# Designing a nanobody against a DUF86 protein

The target is a DUF86 domain-containing protein from Pseudomonadota.

Target sequence: MPPKGILRARAYVEHILAAAERIRLYTARLSEDEFRASSMTQDAVIRNLEVIGEACRNILRHHPDFAAAHPDIPWRSPYEMRNALAHAYFAVDLATTWQTIQTDLPAFAALVSALLPEPP

Starting nanobody, numbered sequentially along the chain: QVQLVESGGGLVQPGGSLRLSCAASGFTSDNYFMGWFRQDPGKEREFVAALSVKRGVTAYADSVKGRFTISRDNAKNTLYLQMNNPKPEDTAVYYCARGDGGILLHLPEKYDYWGQGTQVTVSS

Predicted starting complex, target first:
Amino acid sequence: MPPKGILRARAYVEHILAAAERIRLYTARLSEDEFRASSMTQDAVIRNLEVIGEACRNILRHHPDFAAAHPDIPWRSPYEMRNALAHAYFAVDLATTWQTIQTDLPAFAALVSALLPEPP
Amino acid sequence: QVQLVESGGGLVQPGGSLRLSCAASGFTSDNYFMGWFRQDPGKEREFVAALSVKRGVTAYADSVKGRFTISRDNAKNTLYLQMNNPKPEDTAVYYCARGDGGILLHLPEKYDYWGQGTQVTVSS
Repeated sequence: MPPKGILRARAYVEHILAAAERIRLYTARLSEDEFRASSMTQDAVIRNLEVIGEACRNILRHHPDFAAAHPDIPWRSPYEMRNALAHAYFAVDLATTWQTIQTDLPAFAALVSALLPEPP
Repeated sequence: QVQLVESGGGLVQPGGSLRLSCAASGFTSDNYFMGWFRQDPGKEREFVAALSVKRGVTAYADSVKGRFTISRDNAKNTLYLQMNNPKPEDTAVYYCARGDGGILLHLPEKYDYWGQGTQVTVSS
């Protein structure tokens, strides 16, 4: 049985993966122009980027040994990205957000999925 | 003393293929990403593809998905970009790069080391 700290850290990894999958599903049938035209979809994407960022921050704060065991994973980047998006009171950079969720986020999800045990 | 040296550029016909290589040396860990970028004169560098060295996770720009493949030979510490079905718009100087990682793999400012570039020209 893994230590309790590893189980709790893996729960945050599961939250990250779930939020990344929601973003994929919400945008799967959209063009960038359709994304830019839908404030509801934009809000849903930003909300899930917040979930990802907070989960990464919680791993860093509460499970620093787990984070240190996987130094190839950029645990600070999703939280720092989320803070930049949240602090842009006048405009979200929608082009950067779109490229991030289409290109970078799937790669990050693949990195962190390796931290969960394989299903039987 | 990190060094990145690209090779394999040249002239290619549309619909043909070309493989770029990037020999990497001076690295002491595998906790990094490597990537390919391209640039026309007077323009910003454009993301092409990236690969996590430790886990083999890849990312591609939409403009090259399904045509280009990034890969790495761990024994030779060499990064490749296989360019299948190139188009005239793929004409550019191609750069190999390395960064310590981050979620934003498509941004050139996240990469700390760069090669000198190799020219790829796709005939019209």

All structures and binding changes here are computed predictions, not measurements.

## Trial 1

Q: Does F33->Y/L104->I weaken predicted binding?

A: Yes, it does. In the starting binder, F33 in CDR1 rests against target L111, and L104 in CDR3 against target T100. The mutations add a hydroxyl to the ring and move the leucine's branch nearer the backbone. The variant has no reliable modelled placement, and either change could be responsible.

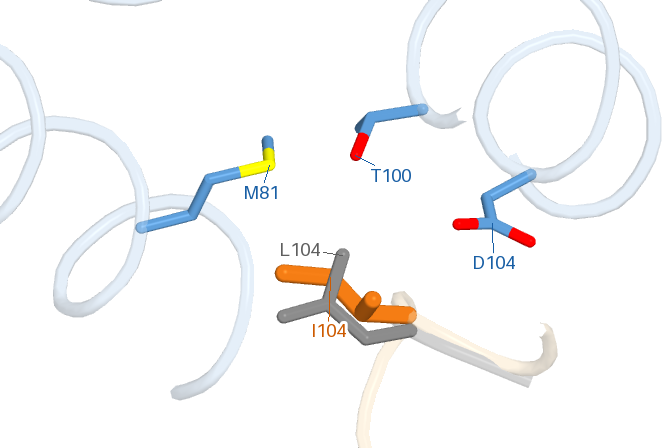
L104->I near target M81, T100 and D104, with the old side chain gray, the new one orange and target residues blue. Dashes in these pictures mark polar contacts in a single prediction; the text counts only contacts that most of the models share.

## Trial 2

Q: Is G102->L favourable or unfavourable for binding?

A: Strongly unfavourable, by prediction. Binder G102 in CDR3 only grazes target P74 and S77, and with leucine the model finds no dependable arrangement. A bulky hydrophobic group may suit this spot poorly.

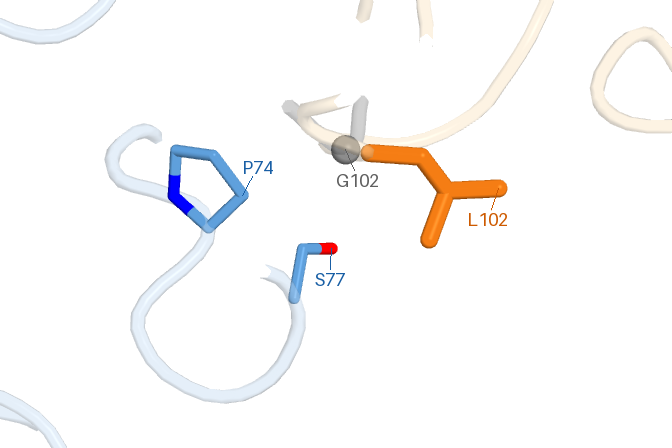
G102->L beside target P74 and S77.

## Trial 3

Q: What would you expect from F33->Y alone?

A: Expect weaker binding. The binder's phenylalanine offers target L111 a nonpolar ring, whereas the tyrosine variant cannot be placed with confidence. The hydroxyl may lack room or a polar partner. This mutation could account for trial 1, leaving the effect of L104->I unknown.

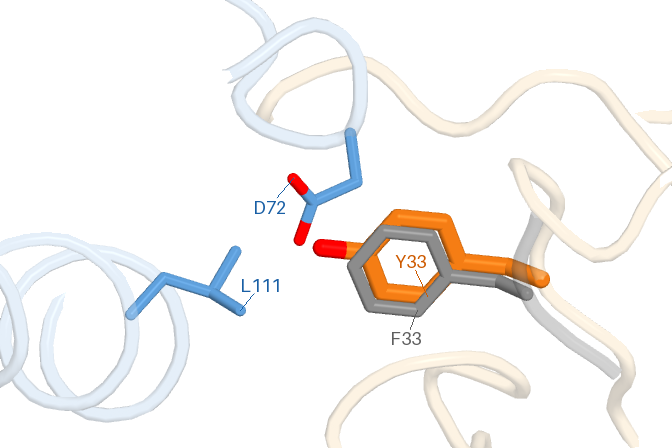
F33->Y with target D72 and L111.

## Trial 4

Q: Is the R55->K/H106->E variant predicted to bind less well than the working design?

A: Yes, far less well. Binder R55 in CDR2 forms a salt bridge with target D72 and lies against target L111. Binder H106 in CDR3 touches target Q99 and hydrogen-bonds to target D104. Lysine keeps the positive charge, but glutamate brings a negative one toward that aspartate. Repulsion is plausible, though the variant's placement is uncertain and neither mutation is isolated.

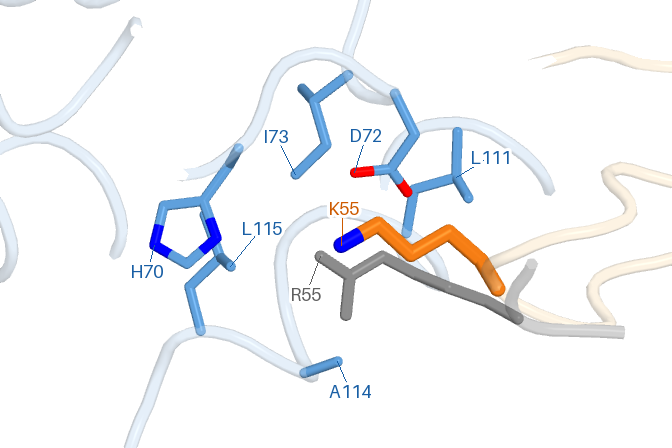
R55->K, overlaid on the earlier design's pose, with target H70, D72, I73, L111, A114 and L115.

## Trial 5

Q: Consider S52->T/G101->N. Does it raise, lower or preserve predicted binding?

A: It raises it. Both original binder residues only brush the target. In CDR2, T52 has an extra methyl group and now presses against target L111. In CDR3, N101 nestles against target D72 and P74 and hydrogen-bonds to the backbone of P71 and I73, as an amide beside a loop readily can.

The gain comes despite binder F33 losing contact with target L111 and binder K54 losing its salt bridge to target D72. Both mutations enter the working design.

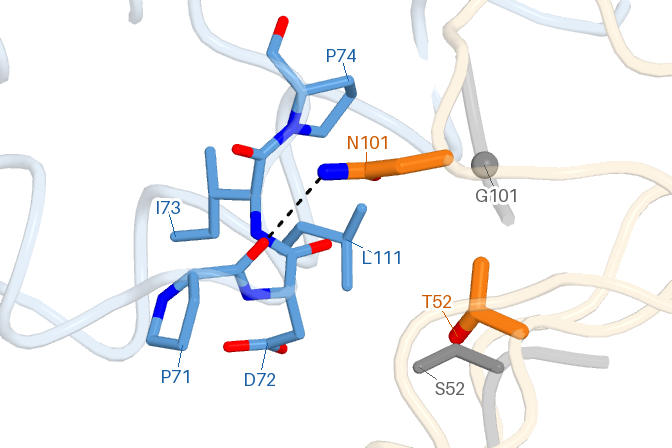
G101->N and S52->T with target P71, D72, I73, P74 and L111.

## Trial 6

Q: Does the reversal T52->S weaken predicted binding?

A: Yes, it does. Serine only skims target L111, and binder I103 also loses contact with target M81. This isolates a contribution from threonine, probably its methyl group meeting the leucine. T52 stays.

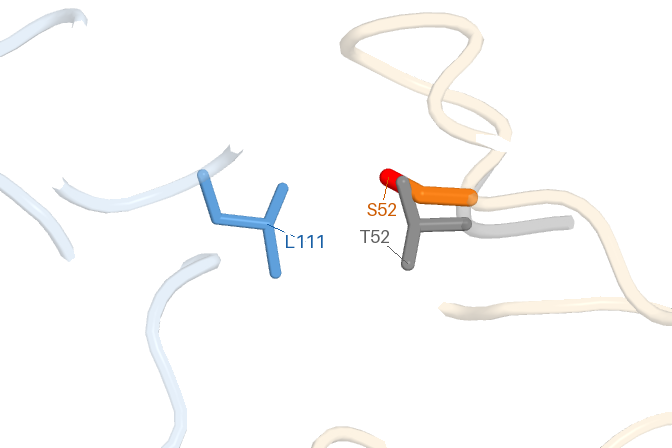
T52->S beside target L111.

## Trial 7

Q: Is L104->T favourable or unfavourable for binding?

A: The prediction is strongly unfavourable. In the working design, binder L104 lies against target M81 and T100. The shorter, more polar threonine loses that packing and only brushes target D104. Binder N101 also loses its hydrogen bond to the backbone of target I73. Position 104 seems to need reach and nonpolar surface.

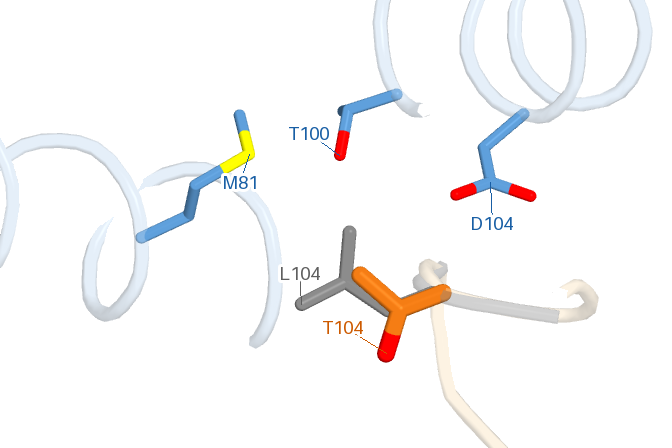
L104->T with target M81, T100 and D104.

## Trial 8

Q: What would you expect if N31->T/P108->A were applied?

A: Expect stronger binding. In CDR1, T31 sits against target P71 and D72 just as asparagine does. Binder position 108 in CDR3 has no lasting target contact as either proline or alanine. Elsewhere, binder I103 gains a backbone hydrogen bond to target S77. Removing proline might let CDR3 settle differently, but the contacts cannot assign the credit. Both mutations are carried forward.

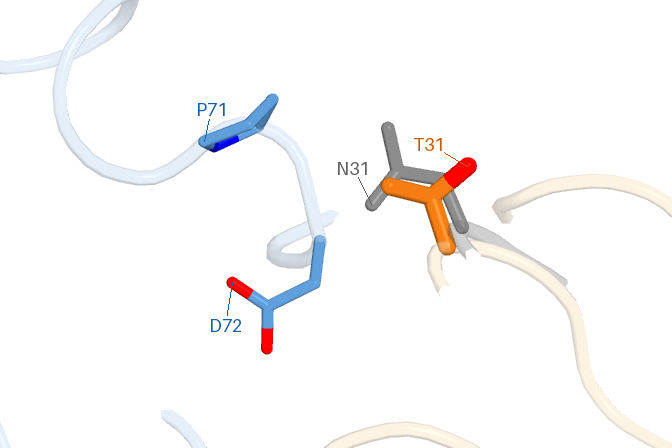
N31->T beside target P71 and D72.

## Trial 9

Q: Is the T31->Y/I103->L variant predicted to bind less well than the working design?

A: Yes, much less well. Binder I103 in CDR3 fits against S77, P78 and F108 on the target's helices, while binder T31 meets the loop at P71 and D72. Leucine changes the branching at 103, and tyrosine adds considerable bulk at 31. Either could spoil the fit, and no trustworthy complex emerges to say which.

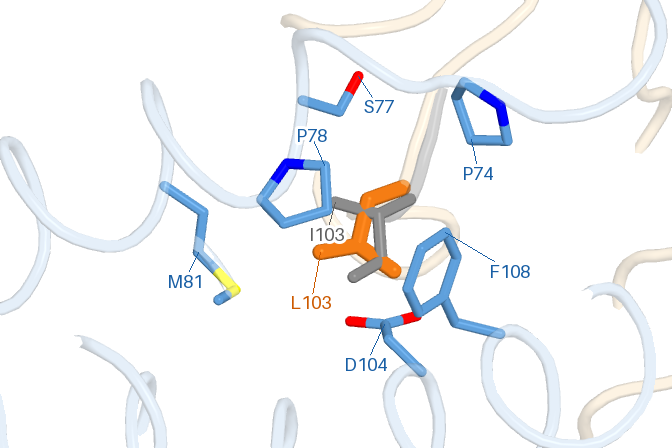
I103->L among target P74, S77, P78, M81, D104 and F108.

## Trial 10

Q: Consider R55->H/H106->S. Does it raise, lower or preserve predicted binding?

A: It lowers it sharply. Binder H55 trades the salt bridge with target D72 for a hydrogen bond and still touches target L111. Binder S106 hydrogen-bonds to target Q99 and D104 and touches target T103, but gives up histidine's packing against target T100 and D104. Binder L107 gains contact with target T96, while binder T52 loses target L111.

The lost packing may matter, though the mutations cannot be separated. New hydrogen bonds do not guarantee a better design.

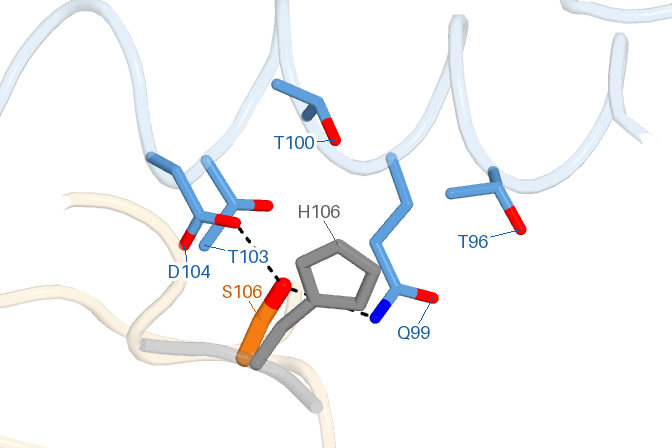
H106->S with target T96, Q99, T100, T103 and D104.

## Trial 11

Q: Does I103->N weaken predicted binding?

A: Yes, greatly. The binder's isoleucine covers a largely nonpolar patch that includes target P78 and F108. Asparagine is similar in size but polar, and the variant has no convincing placement. Burying an amide there is probably costly, and this single mutation shows how sensitive the position is.

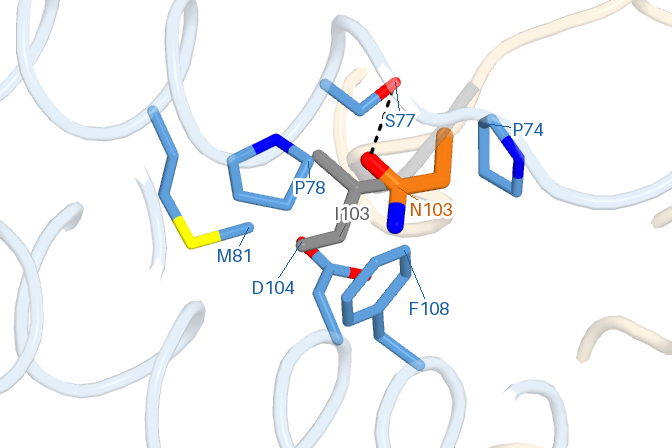
I103->N among target P74, S77, P78, M81, D104 and F108.

## Trial 12

Q: Is N101->K/I103->H favourable or unfavourable for binding?

A: Very unfavourable in the model, which cannot settle on a complex. Lysine replaces the binder's compact amide beside the target's P71 to P74 loop with a long, charged chain. Histidine puts a polar ring where isoleucine meets target P78 and F108. That echoes trial 11, although the lysine may contribute too.

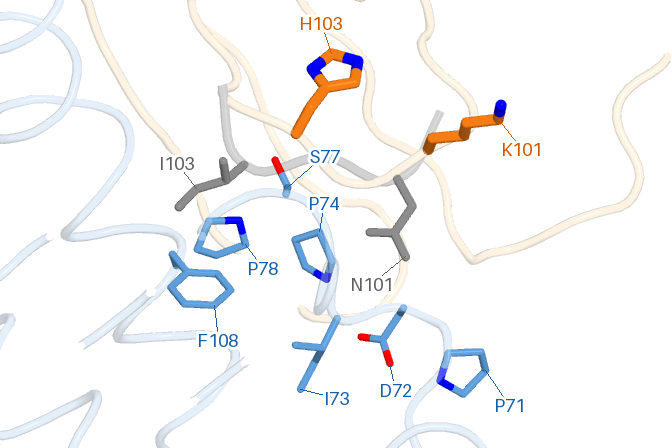
I103->H and N101->K, overlaid on the earlier design's pose, with target P71, D72, I73, P74, S77, P78 and F108.

## Trial 13

Q: What would you expect from R55->Q/N101->V?

A: Expect much weaker binding. Binder Q55 still touches target L111 but offers target D72 a hydrogen bond in place of a salt bridge. Binder V101 still rests on target D72 and P74, but its side chain cannot hydrogen-bond to the loop's backbone. Binder K54 regains its salt bridge to target D72 without rescuing the variant. A branched hydrocarbon may sit badly beside that polar backbone, though the mutation at 55 could share the blame.

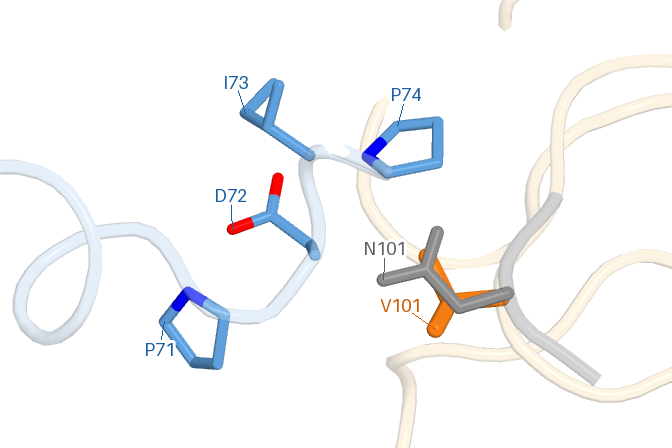
N101->V beside target P71, D72, I73 and P74.

## Trial 14

Q: Is the N101->I/H106->N variant predicted to bind less well than the working design?

A: Yes, by a wide margin, and its position on the target is unresolved. Isoleucine again puts a branched hydrocarbon at binder position 101, facing the target loop. Asparagine at 106 can hydrogen-bond but lacks the ring that lies against target Q99, T100 and D104. Either could explain the drop.

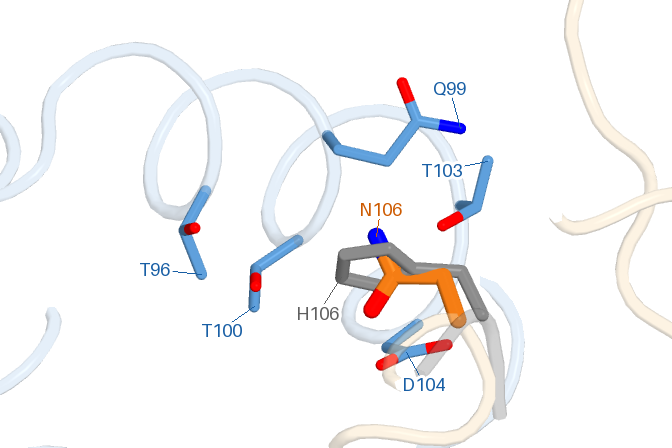
H106->N with target T96, Q99, T100, T103 and D104.

## Trial 15

Q: Consider G102->N. Does it raise, lower or preserve predicted binding?

A: It raises it. Like glycine, binder N102 only grazes target P74 and S77, so the contacts do not explain the gain. Set beside leucine in trial 2, tested in an earlier design, it suggests that this spot accepts a polar side chain more readily than a greasy one. N102 joins the working design.

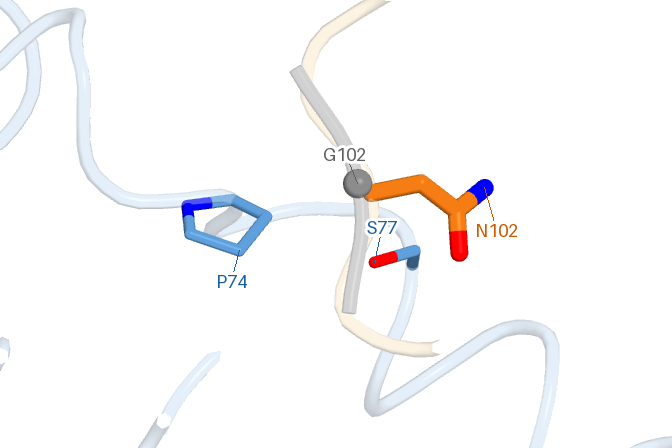
G102->N beside target P74 and S77.

## Trial 16

Q: Does N101->S weaken predicted binding?

A: No, it looks about unchanged. Serine only brushes target P71, I73 and P74, losing asparagine's hydrogen bonds and close packing. Those interactions therefore seem dispensable here. The setbacks involving lysine, valine and isoleucine may reflect poor fit or their accompanying mutations. The working design keeps N101.

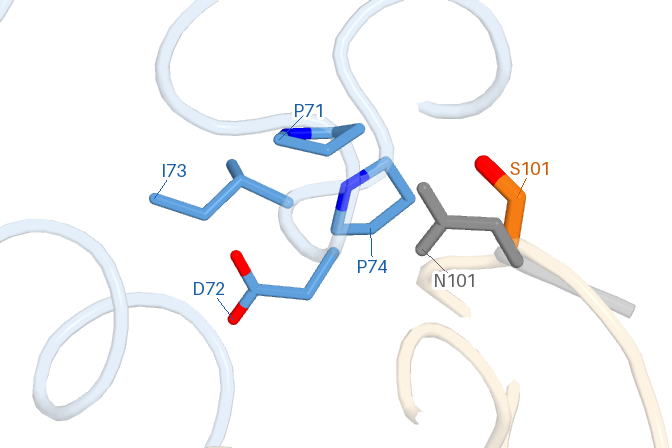
N101->S beside target P71, D72, I73 and P74.

## Trial 17

Q: Is K54->F/L105->V favourable or unfavourable for binding?

A: Strongly unfavourable, by prediction. In the binder's CDR2, F54 touches target D72 as lysine does, and R55 gains packing against that aspartate. In CDR3, V105 keeps the backbone hydrogen bond to target D104. The contacts leave the drop unexplained. Removing a positive charge near an acid, or altering the shape of CDR3 with valine, are both possible causes.

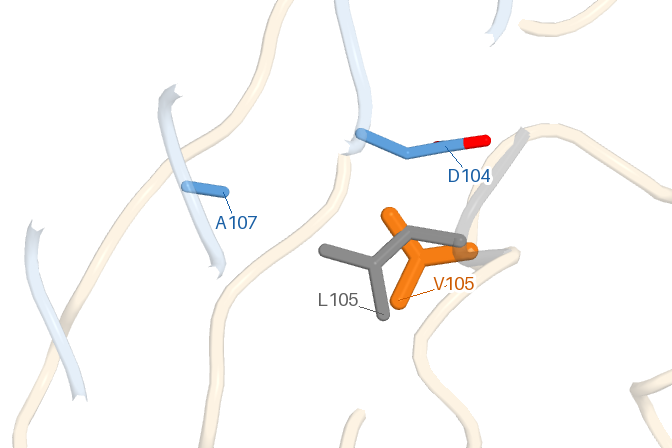
L105->V with target D104 and A107.

## Trial 18

Q: What would you expect from R55->S/L104->Y?

A: Expect roughly unchanged binding. Binder S55 hydrogen-bonds to target D72 but gives up the salt bridge and the contact with target L111. Binder Y104 keeps contact with target T100 and also reaches target M81, which binder I103 no longer touches. A gain at 104 may offset a loss at 55, or both may be neutral. Either way, arginine is not indispensable in this combination. The working design stays as it is.

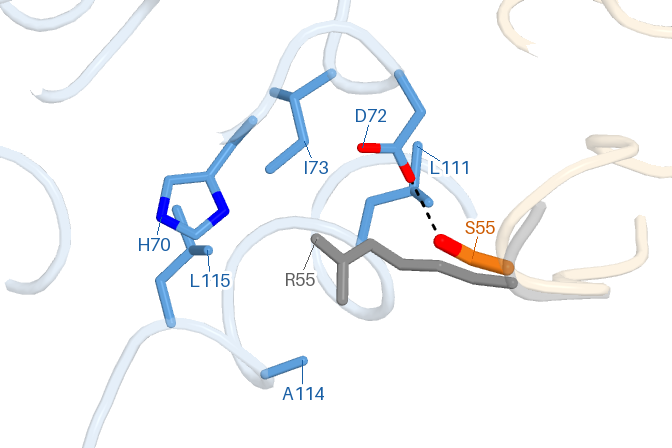
R55->S with target H70, D72, I73, L111, A114 and L115.

## What the target wants

The best design is the working design from trial 15, carrying N31->T/S52->T/G101->N/G102->N/P108->A. It is predicted to bind far better than the start, with a confidently modelled interface.

Final sequence: QVQLVESGGGLVQPGGSLRLSCAASGFTSDTYFMGWFRQDPGKEREFVAALTVKRGVTAYADSVKGRFTISRDNAKNTLYLQMNNPKPEDTAVYYCARGDNNILLHLAEKYDYWGQGTQVTVSS

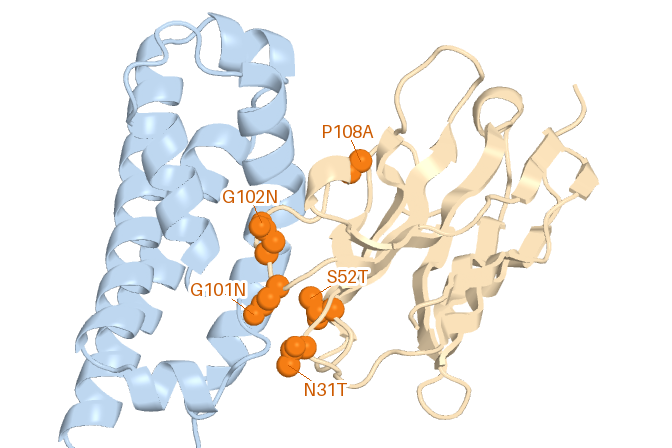
The whole final complex, with the target pale blue, the binder pale orange and side chains that differ from the start as orange spheres.

The predictions favour nonpolar packing against the target's helices. Binder I103 covers target S77, P78, M81 and F108, and every variant replacing it fares far worse. Binder position 104 seems to need a large side chain reaching target T100: leucine, or possibly tyrosine. Threonine is preferred to serine at binder position 52, against target L111. Binder V57 on target A107, A110 and L111, and framework F47 on target T103, extend the packing but are untested.

Polar partners appear to suit the target's acidic spots. The backbone of binder L105 and the side chain and backbone of H106 hydrogen-bond to target D104, while binder T31, K54 and R55 gather around target D72. Keeping these is the cautious choice, since they are only ever changed in pairs of mutations. Near target P74, the predictions favour compact polar binder residues: asparagine or serine at 101 and asparagine at 102.

In the binder, they argue against tyrosine at 33, leucine at 102, polar residues at 103 and threonine at 104 and, less certainly, against long or hydrophobic side chains at 101 and an acid at 106.